# Design review: a nanobody against an Hpt domain-containing protein

Target, an Hpt domain-containing protein from unclassified Lachnospiraceae (possibly just one domain): MDLQTKMRLERLGMDVPSTLARFLDNEKMLIKFLKKFEADDNMVKLTAAIKGGDVKTAFEAAHVLKGISANLSLGNLNTLISEQTELLRKEHLTQAGKMLPEVQEAYDEAKQIISILKV

Starting binder, a 114-residue nanobody (VHH): QVQLVESGGGLVQAEGSLRLSCLVSGDVPFFFLLGWYRQAPGKQREFVARINSRGNINYADSVRGRFTISKDNSKKTLYLQMGSLQPEDTAVYYCRLVWRGPYWGQGTQVTVSS

Here is the predicted structure of the unmutated complex.
Amino acid sequence: MDLQTKMRLERLGMDVPSTLARFLDNEKMLIKFLKKFEADDNMVKLTAAIKGGDVKTAFEAAHVLKGISANLSLGNLNTLISEQTELLRKEHLTQAGKMLPEVQEAYDEAKQIISILKV
Amino acid sequence: QVQLVESGGGLVQAEGSLRLSCLVSGDVPFFFLLGWYRQAPGKQREFVARINSRGNINYADSVRGRFTISKDNSKKTLYLQMGSLQPEDTAVYYCRLVWRGPYWGQGTQVTVSS
């Protein structure tokens, strides 16, 4: 993995050596799985559910993003979405809503960096 | 090991100023998100200000125009310049870092007397 790609992934909070090990040191496989994230729509679902007062739907979308971000080692997004998921599990909708700007920033940064990775 | 240490809190009269500092120590190659939060007696912890890795800054409406957040990457330090302080600004102020996890400081007390 070249230095530029490693630095880009590190900006997302990824521990690149340990993540590559989980992907059998296969950089192309890791990038292929990251590229699947580009099709994610759970951030849109999460935002709409919180604004609509639908705590159950918000929790389900947040929980999916938590799983995806953990599996892809998106450590910054995973940190924020994990906290938001727990607020939603406790039905603390207002507090979870206050986190949306931070969660959106981490999500958008992940999408942006992943979009420029080459397979 | 990552640690955040706040300093600069204290007692100040209304309309006064204080500058808070937060020193980030440990192996942190990149500051994804740095911010200040505060917790007044009997209230929930609330957002004050944040600065992201791109330098974009956001403030809570209650402090906009009075507080200024900044950072010095070479000193690994986050700052909060607080001006026009009011008794309602009395709180414990916390530094927060997001990088592969949340990190919080221990907090520094700010007390604004009338």

The site is a mostly helical, glutamate-rich surface that includes a loop, target Gly13 to Asp15. At the start, the binder's CDR1 rests against target Arg11, Asn76, Glu102 and Ala106. CDR2 meets target Glu102, Glu105, Glu109 and Gln112, while CDR3 extends from the loop across target Thr79 and Leu80 to Glu83 and Glu102.

Numbering is sequential along each chain, with no antibody scheme, and all substitutions are in the binder. Every structure and binding effect here is a computed prediction, not a measurement.

## Trial 1: p.Pro102Arg

The model here carries p.Pro102Arg in CDR3, which appears to enhance binding over the starting design. The proline lies against target Thr79, whereas the arginine forms a salt bridge with target Glu83. Binder Arg96 gives up its own bridge to that glutamate, so the gain may come from a better-placed charge or from freeing the backbone of proline's constraint. This variant becomes the current lead.

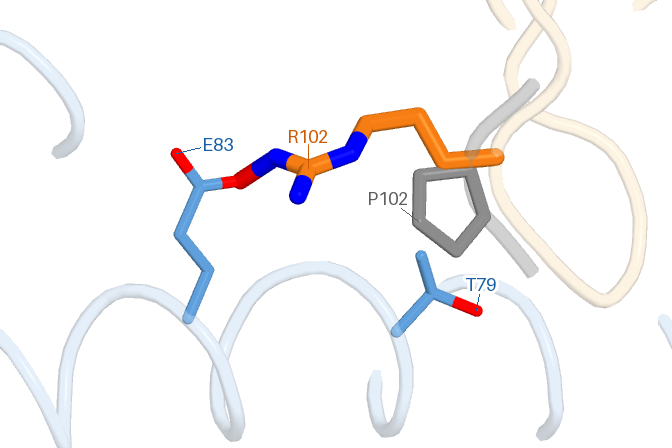
The p.Pro102Arg substitution, old side chain gray and new one orange, with target Thr79 and Glu83 in blue. The close-ups each come from a single predicted structure, whose polar contacts are dashed; some don't hold up in repeat predictions, and the text doesn't count them.

## Trial 2: p.Pro29Arg and p.Ile57Thr

Consider p.Pro29Arg in CDR1 with p.Ile57Thr in CDR2. The pair is predicted to help binding. Position 29, previously without a lasting contact, now forms a salt bridge with target Glu10, which binder Phe30 also reaches. Position 57 stays uninvolved, and binder Arg54 loses its bridge to target Glu109. The new charge pair is the likelier cause, though neither substitution is tested alone. Both carry forward.

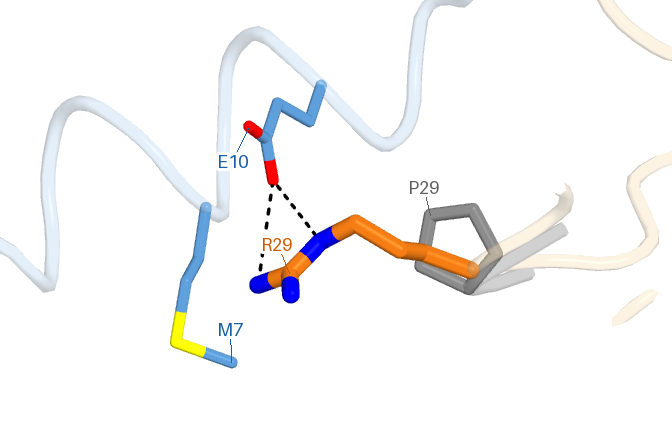
The p.Pro29Arg substitution with target Met7 and Glu10.

## Trial 3: p.Arg50Ser and p.Ser53Met

Against the current lead, p.Arg50Ser with p.Ser53Met, both in CDR2, is predicted to give a poorer binder. Serine loses Arg50's packing and salt bridge with target Glu102. Met53 settles against target Glu109, which Ser53 only grazes. Binder Arg54 regains its bridge to that glutamate but also nears the like-charged target Arg11. The lost bridge and this repulsion may outweigh the gains, and the lead stands.

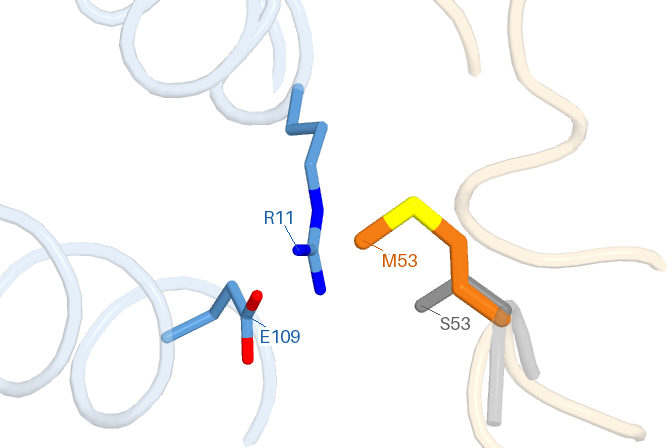
The p.Ser53Met substitution with target Arg11 and Glu109.

## Trial 4: p.Leu33Thr and p.Trp99Gly

Combining p.Leu33Thr in CDR1 and p.Trp99Gly in CDR3 hurts predicted binding badly. Thr33 loses the leucine's contact with target Glu102. Trp99 spans target Glu10, Arg11, Gly13 and Asn76, while glycine offers only a backbone hydrogen bond to target Thr79. The nanobody docks differently, with its Phe30 and Phe32 leaving earlier partners, suggesting that the removed bulk helps set its orientation. Neither substitution is kept.

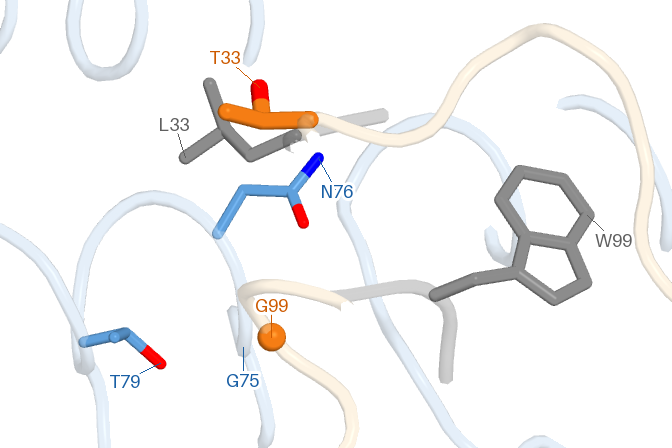
The p.Trp99Gly and p.Leu33Thr substitutions with target Gly75, Asn76 and Thr79, the old binder laid onto the new pose.

## Trial 5: p.Phe32Met and p.Arg54Lys

On this prediction, p.Phe32Met in CDR1 with p.Arg54Lys in CDR2 would make binding much weaker. The phenylalanine covers target Asn76, Glu105, Ala106 and Glu109, but methionine moves to target Arg11. Binder Leu33 also loses target Glu102. Since Lys54 keeps the positive charge and hydrogen-bonds to target Gln112, the missing ring is the more plausible cause. The lead is unchanged.

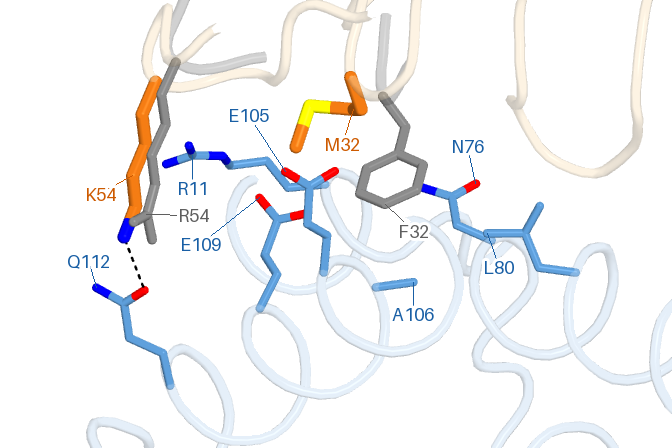
The p.Phe32Met and p.Arg54Lys substitutions with target Arg11, Asn76, Glu105, Ala106, Glu109 and Gln112.

## Trial 6: p.Phe32Tyr and p.Arg96Glu

For the variant with p.Phe32Tyr and, in CDR3, p.Arg96Glu, we'd expect binding far weaker than the current lead's. Tyrosine keeps most of the ring's contacts, losing target Glu105 but hydrogen-bonding to the backbone of target Ala106. Glu96 replaces a salt bridge to target Glu102 with two neighboring negative charges. That repulsion probably costs, although the tyrosine may too. Both are dropped.

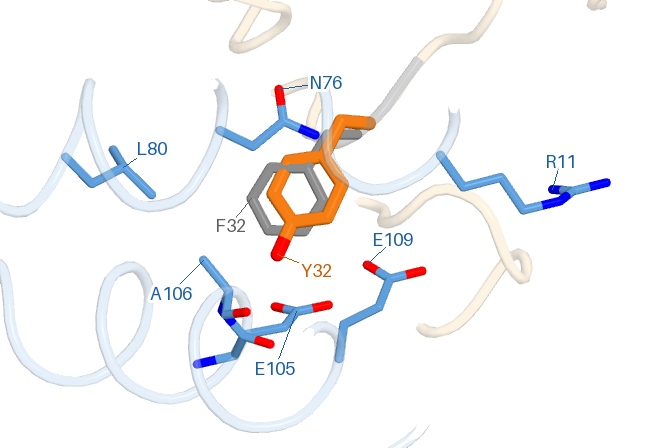
The p.Phe32Tyr substitution with target Asn76, Glu105, Ala106 and Glu109.

## Trial 7: p.Arg54Leu

Modeled alone, p.Arg54Leu appears to impair binding. In the current lead the arginine only brushes target Gln112, and leucine finds no lasting partner, so direct contacts explain little. A positive charge near this acidic surface may help even without a fixed salt bridge. Arg54 stays.

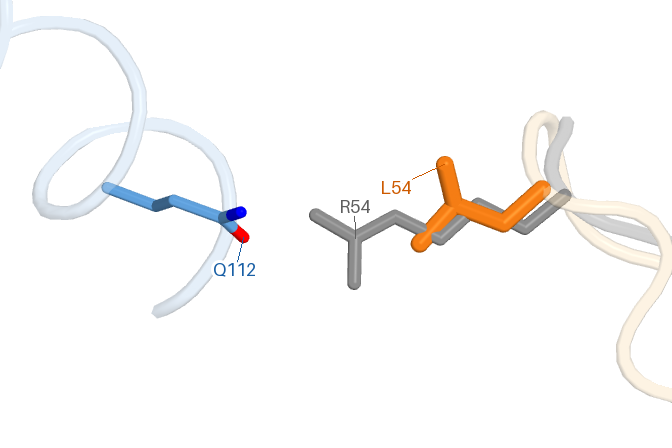
The p.Arg54Leu substitution with target Gln112.

## Trial 8: p.Phe32Tyr and p.Arg102Gly

Take p.Phe32Tyr together with p.Arg102Gly. They are predicted to hurt binding substantially. Tyrosine hydrogen-bonds to target Glu109 and the Ala106 backbone, again losing Glu105. Gly102 hardly reaches target Thr79 or Glu83, and binder Arg96 takes over the bridge to the latter. Glycine may loosen CDR3, or the hydroxyl may fit poorly despite its bonds; the pairing cannot separate these. The lead holds.

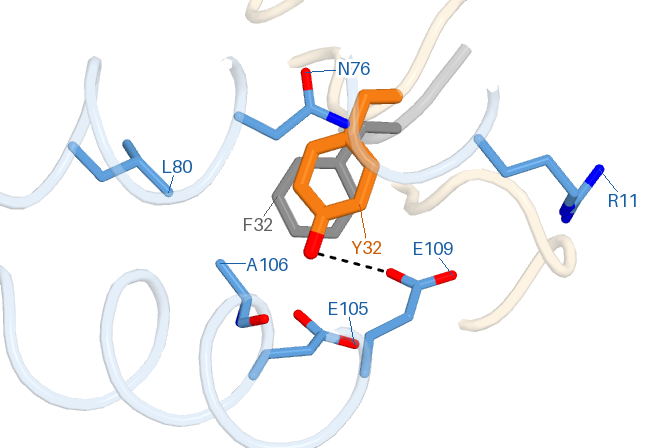
The p.Phe32Tyr substitution with target Asn76, Glu105, Ala106 and Glu109.

## Trial 9: p.Leu33Ile and p.Arg102Leu

Relative to the current lead, p.Leu33Ile with p.Arg102Leu is predicted to make a better binder. Ile33 preserves the contact with target Glu102. Binder Leu102 trades the salt bridge with target Glu83 for packing against target Thr79, and binder Arg54 recovers its bridge to target Glu109. Position 102 thus seems not to need a charge, though the credit cannot be divided. This variant becomes the current lead.

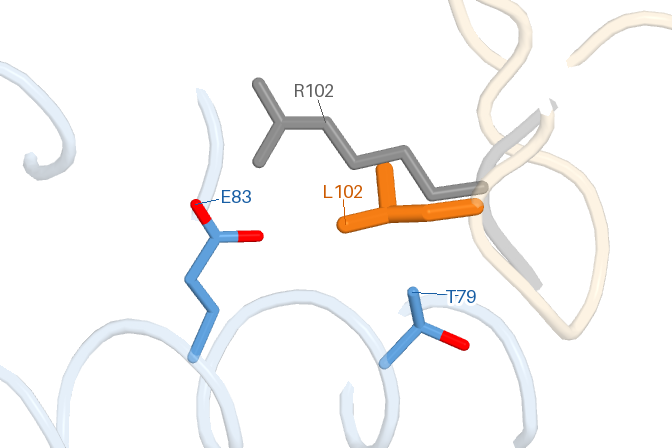
The p.Arg102Leu substitution with target Thr79 and Glu83.

## Trial 10: p.Phe32His and p.Val98Ser

The pairing of p.Phe32His with p.Val98Ser in CDR3 hurts predicted binding. Histidine retains target Asn76 and Ala106 and hydrogen-bonds to Glu109, but loses Glu105. Ser98 gives up valine's hydrophobic contact with target Leu80, and binder Arg100 slips from target Gly75 and Asn76. Smaller, more polar side chains probably cover this patch less well. Neither is adopted.

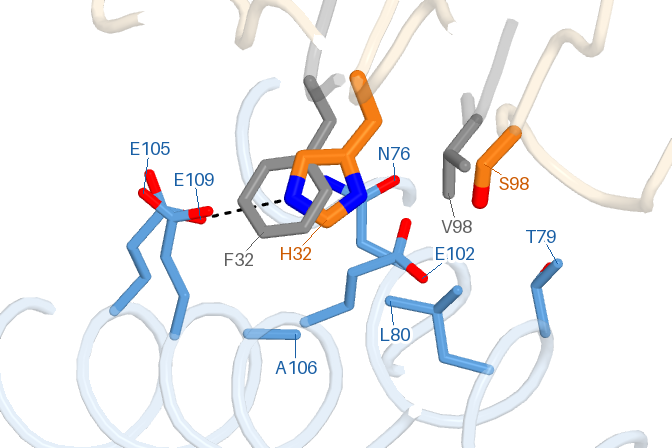
The p.Phe32His and p.Val98Ser substitutions with target Asn76, Thr79, Leu80, Glu105, Ala106 and Glu109.

## Trial 11: p.Arg50Phe

By this prediction, p.Arg50Phe would weaken binding. In the current lead Arg50 lies against target Glu102 without a salt bridge. The ring keeps that contact and adds target Pro101, and framework Tyr37 gains a hydrogen bond to target Glu102, although binder Arg100 loses target Gly75. The added contacts apparently cannot replace a positive charge beside the glutamates. Arg50 remains.

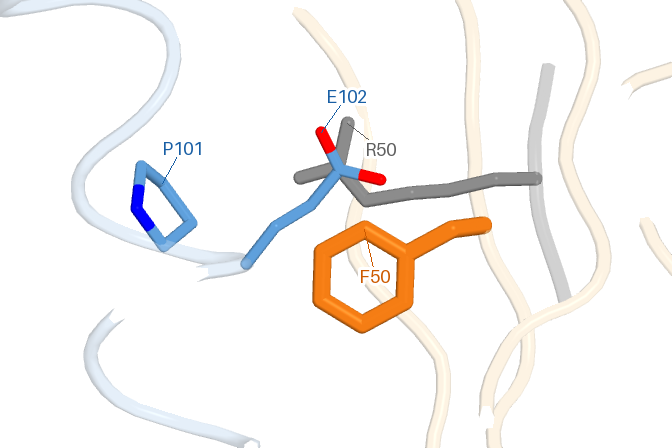
The p.Arg50Phe substitution with target Pro101 and Glu102.

## Trial 12: p.Arg29Tyr and p.Phe30Leu

With p.Arg29Tyr and p.Phe30Leu in CDR1, we'd expect binding about on par with the current lead's. Tyr29 only skims target Glu10, losing the salt bridge. Position 30 switches from target Arg11 to Glu10, and binder Phe32 adds target Leu80. Either this edge of the interface is tolerant or the changes offset each other. The lead is retained.

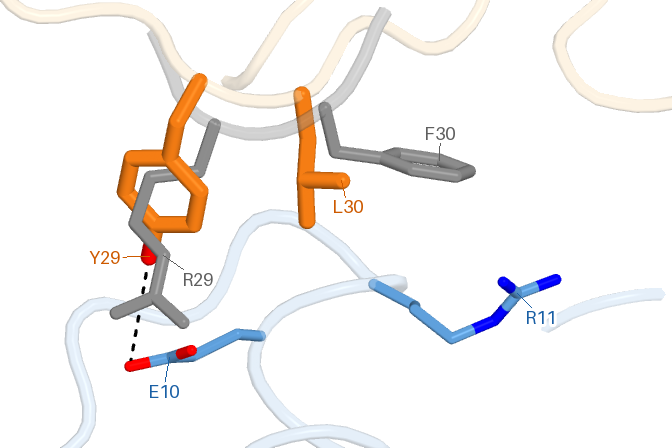
The p.Phe30Leu and p.Arg29Tyr substitutions with target Glu10 and Arg11.

## Trial 13: p.Arg50Asn and p.Arg100Gln

This model combines p.Arg50Asn with p.Arg100Gln in CDR3, and binding appears severely impaired. Asn50 hydrogen-bonds to target Glu102. Gln100 keeps the hydrogen bonds to target Met14 and Asn76 but loses Asp15 and Gly75, while binder Trp99 loses target Arg11 and Gly13. Removing two positive charges and loosening the hold on the target loop may both contribute. Neither substitution advances.

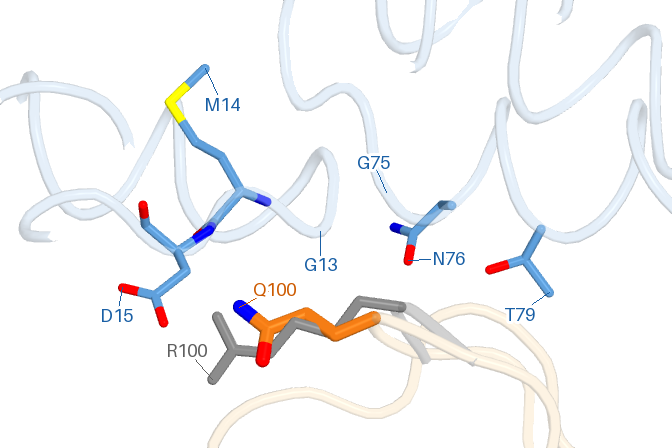
The p.Arg100Gln substitution with target Gly13, Met14, Asp15, Gly75 and Asn76.

## Trial 14: p.Phe32Val

Consider p.Phe32Val by itself. It is predicted to hurt binding greatly. Valine holds none of the ring's contacts with target Asn76, Glu105 and Ala106. The losses spread: binder Ile33 leaves target Glu102, binder Trp99 leaves target Arg11, and binder Arg100 leaves target Gly75. Despite new contacts from binder Phe31 and Arg50, this suggests that the ring seats both CDR1 and CDR3. Phe32 stays.

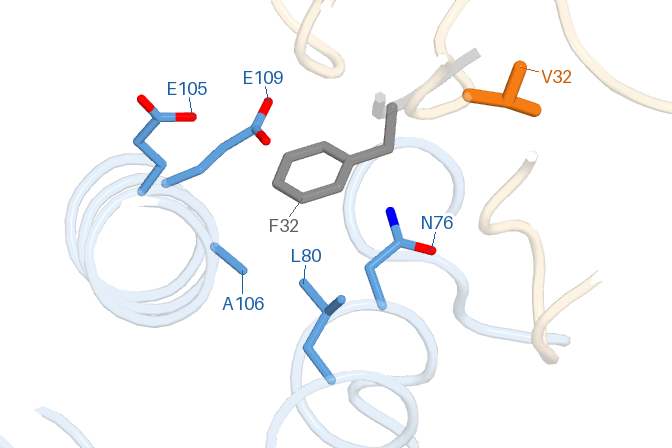
The p.Phe32Val substitution with target Asn76, Leu80, Glu105, Ala106 and Glu109.

## Trial 15: p.Ile33Ala and p.Arg96Phe

Against the current lead, p.Ile33Ala with p.Arg96Phe is predicted to leave a far poorer binder. Both original residues engage target Glu102, Ile33 by packing and Arg96 by a salt bridge. The variant cannot be placed reliably on the target, so its contacts are unknown. Removing both supports at once is a plausible cause, and the lead stands.

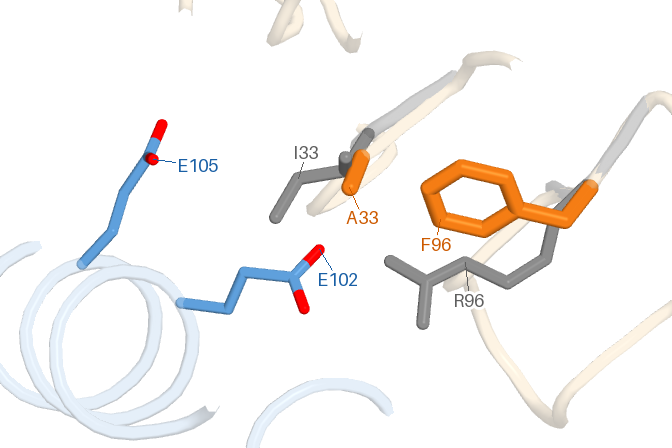
The p.Ile33Ala and p.Arg96Phe substitutions, laid onto the earlier design's pose, with target Glu102 and Glu105.

## Trial 16: p.Phe32Leu and p.Arg50Gln

Together, p.Phe32Leu and p.Arg50Gln sharply reduce predicted binding. Leucine touches all of the ring's partners and adds target Glu109, while Gln50 loses target Glu102 and binder Arg100 loses target Gly75. These contacts do not explain so large a drop. The missing charge may matter, and leucine may fill the space less well than a flat ring. Both are discarded.

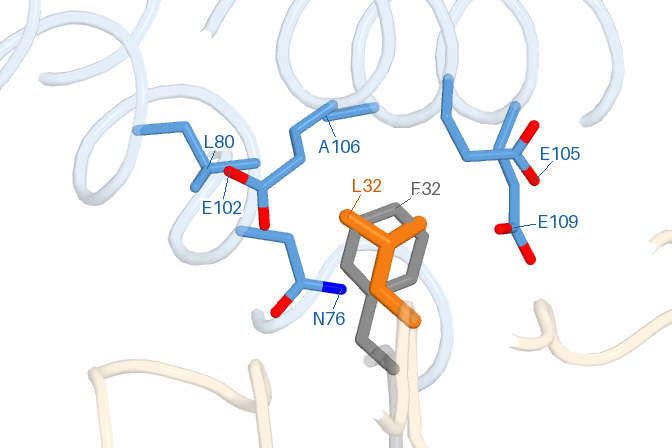
The p.Phe32Leu substitution with target Asn76, Glu105, Ala106 and Glu109.

## Trial 17: p.Ile33Pro and p.Val98Ile

On this prediction, p.Ile33Pro with p.Val98Ile would make binding far weaker. Ile98 keeps target Leu80 and adds Asn76 and Thr79, but Pro33 loses target Glu102. Binder Phe32 abandons target Asn76, Glu105 and Ala106 for Glu10. Proline may distort CDR1, or the larger Ile98 may crowd the ring out. Neither is carried forward.

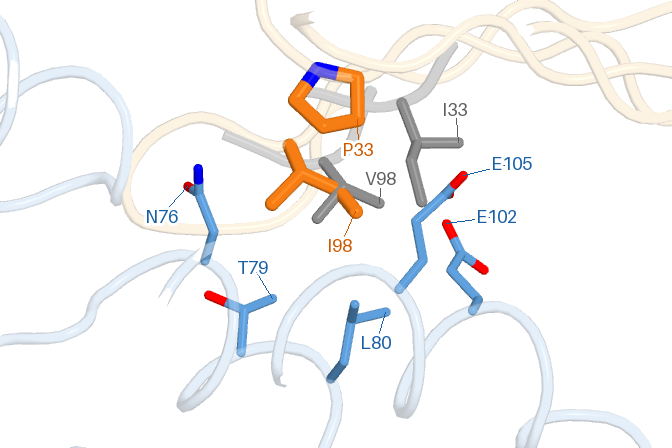
The p.Val98Ile and p.Ile33Pro substitutions with target Asn76, Thr79, Leu80 and Glu102.

## The final design

The best design comes from trial 9 and differs from the start by p.Pro29Arg, p.Leu33Ile, p.Ile57Thr and p.Pro102Leu. It is predicted to bind far better than the starting nanobody, with a confidently modeled interface.

Final sequence: QVQLVESGGGLVQAEGSLRLSCLVSGDVRFFFILGWYRQAPGKQREFVARINSRGNTNYADSVRGRFTISKDNSKKTLYLQMGSLQPEDTAVYYCRLVWRGLYWGQGTQVTVSS

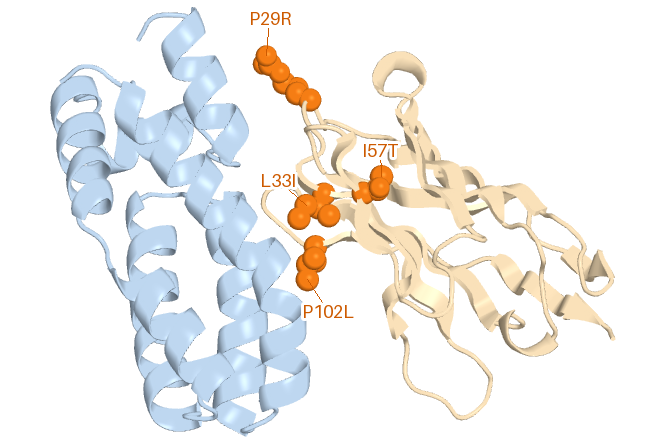
The whole final complex, target pale blue and binder pale orange, with side chains that differ from the start as orange spheres.

## What this target wants

The predictions favor a packed core surrounded by positive charge. Binder Phe32 is central, lying across target Asn76, Glu105 and Ala106. Every variant replacing it fares worse, though only valine is tested alone. Paired trials also support Ile or Leu at binder position 33 against target Glu102, Val98 against target Leu80, and the broad Trp99 ring against target Glu10, Arg11 and Gly13.

Arginine is favored at binder positions 50 and 54, near target Glu102 and Glu109, where single hydrophobic replacements weaken predicted binding. Evidence from pairs supports binder Arg96 bridging to target Glu102 and binder Arg100 lying along the target loop. Binder position 102 accepts arginine toward target Glu83 or leucine against target Thr79, and positions 29 and 30 appear to allow some variation.

The predictions argue against a negative charge facing target Glu102, against stripping the arginines, and against shrinking the core or putting proline at binder position 33. Extra contacts are a poor guide on their own, since several variants gain hydrogen bonds or packing and still lose predicted binding.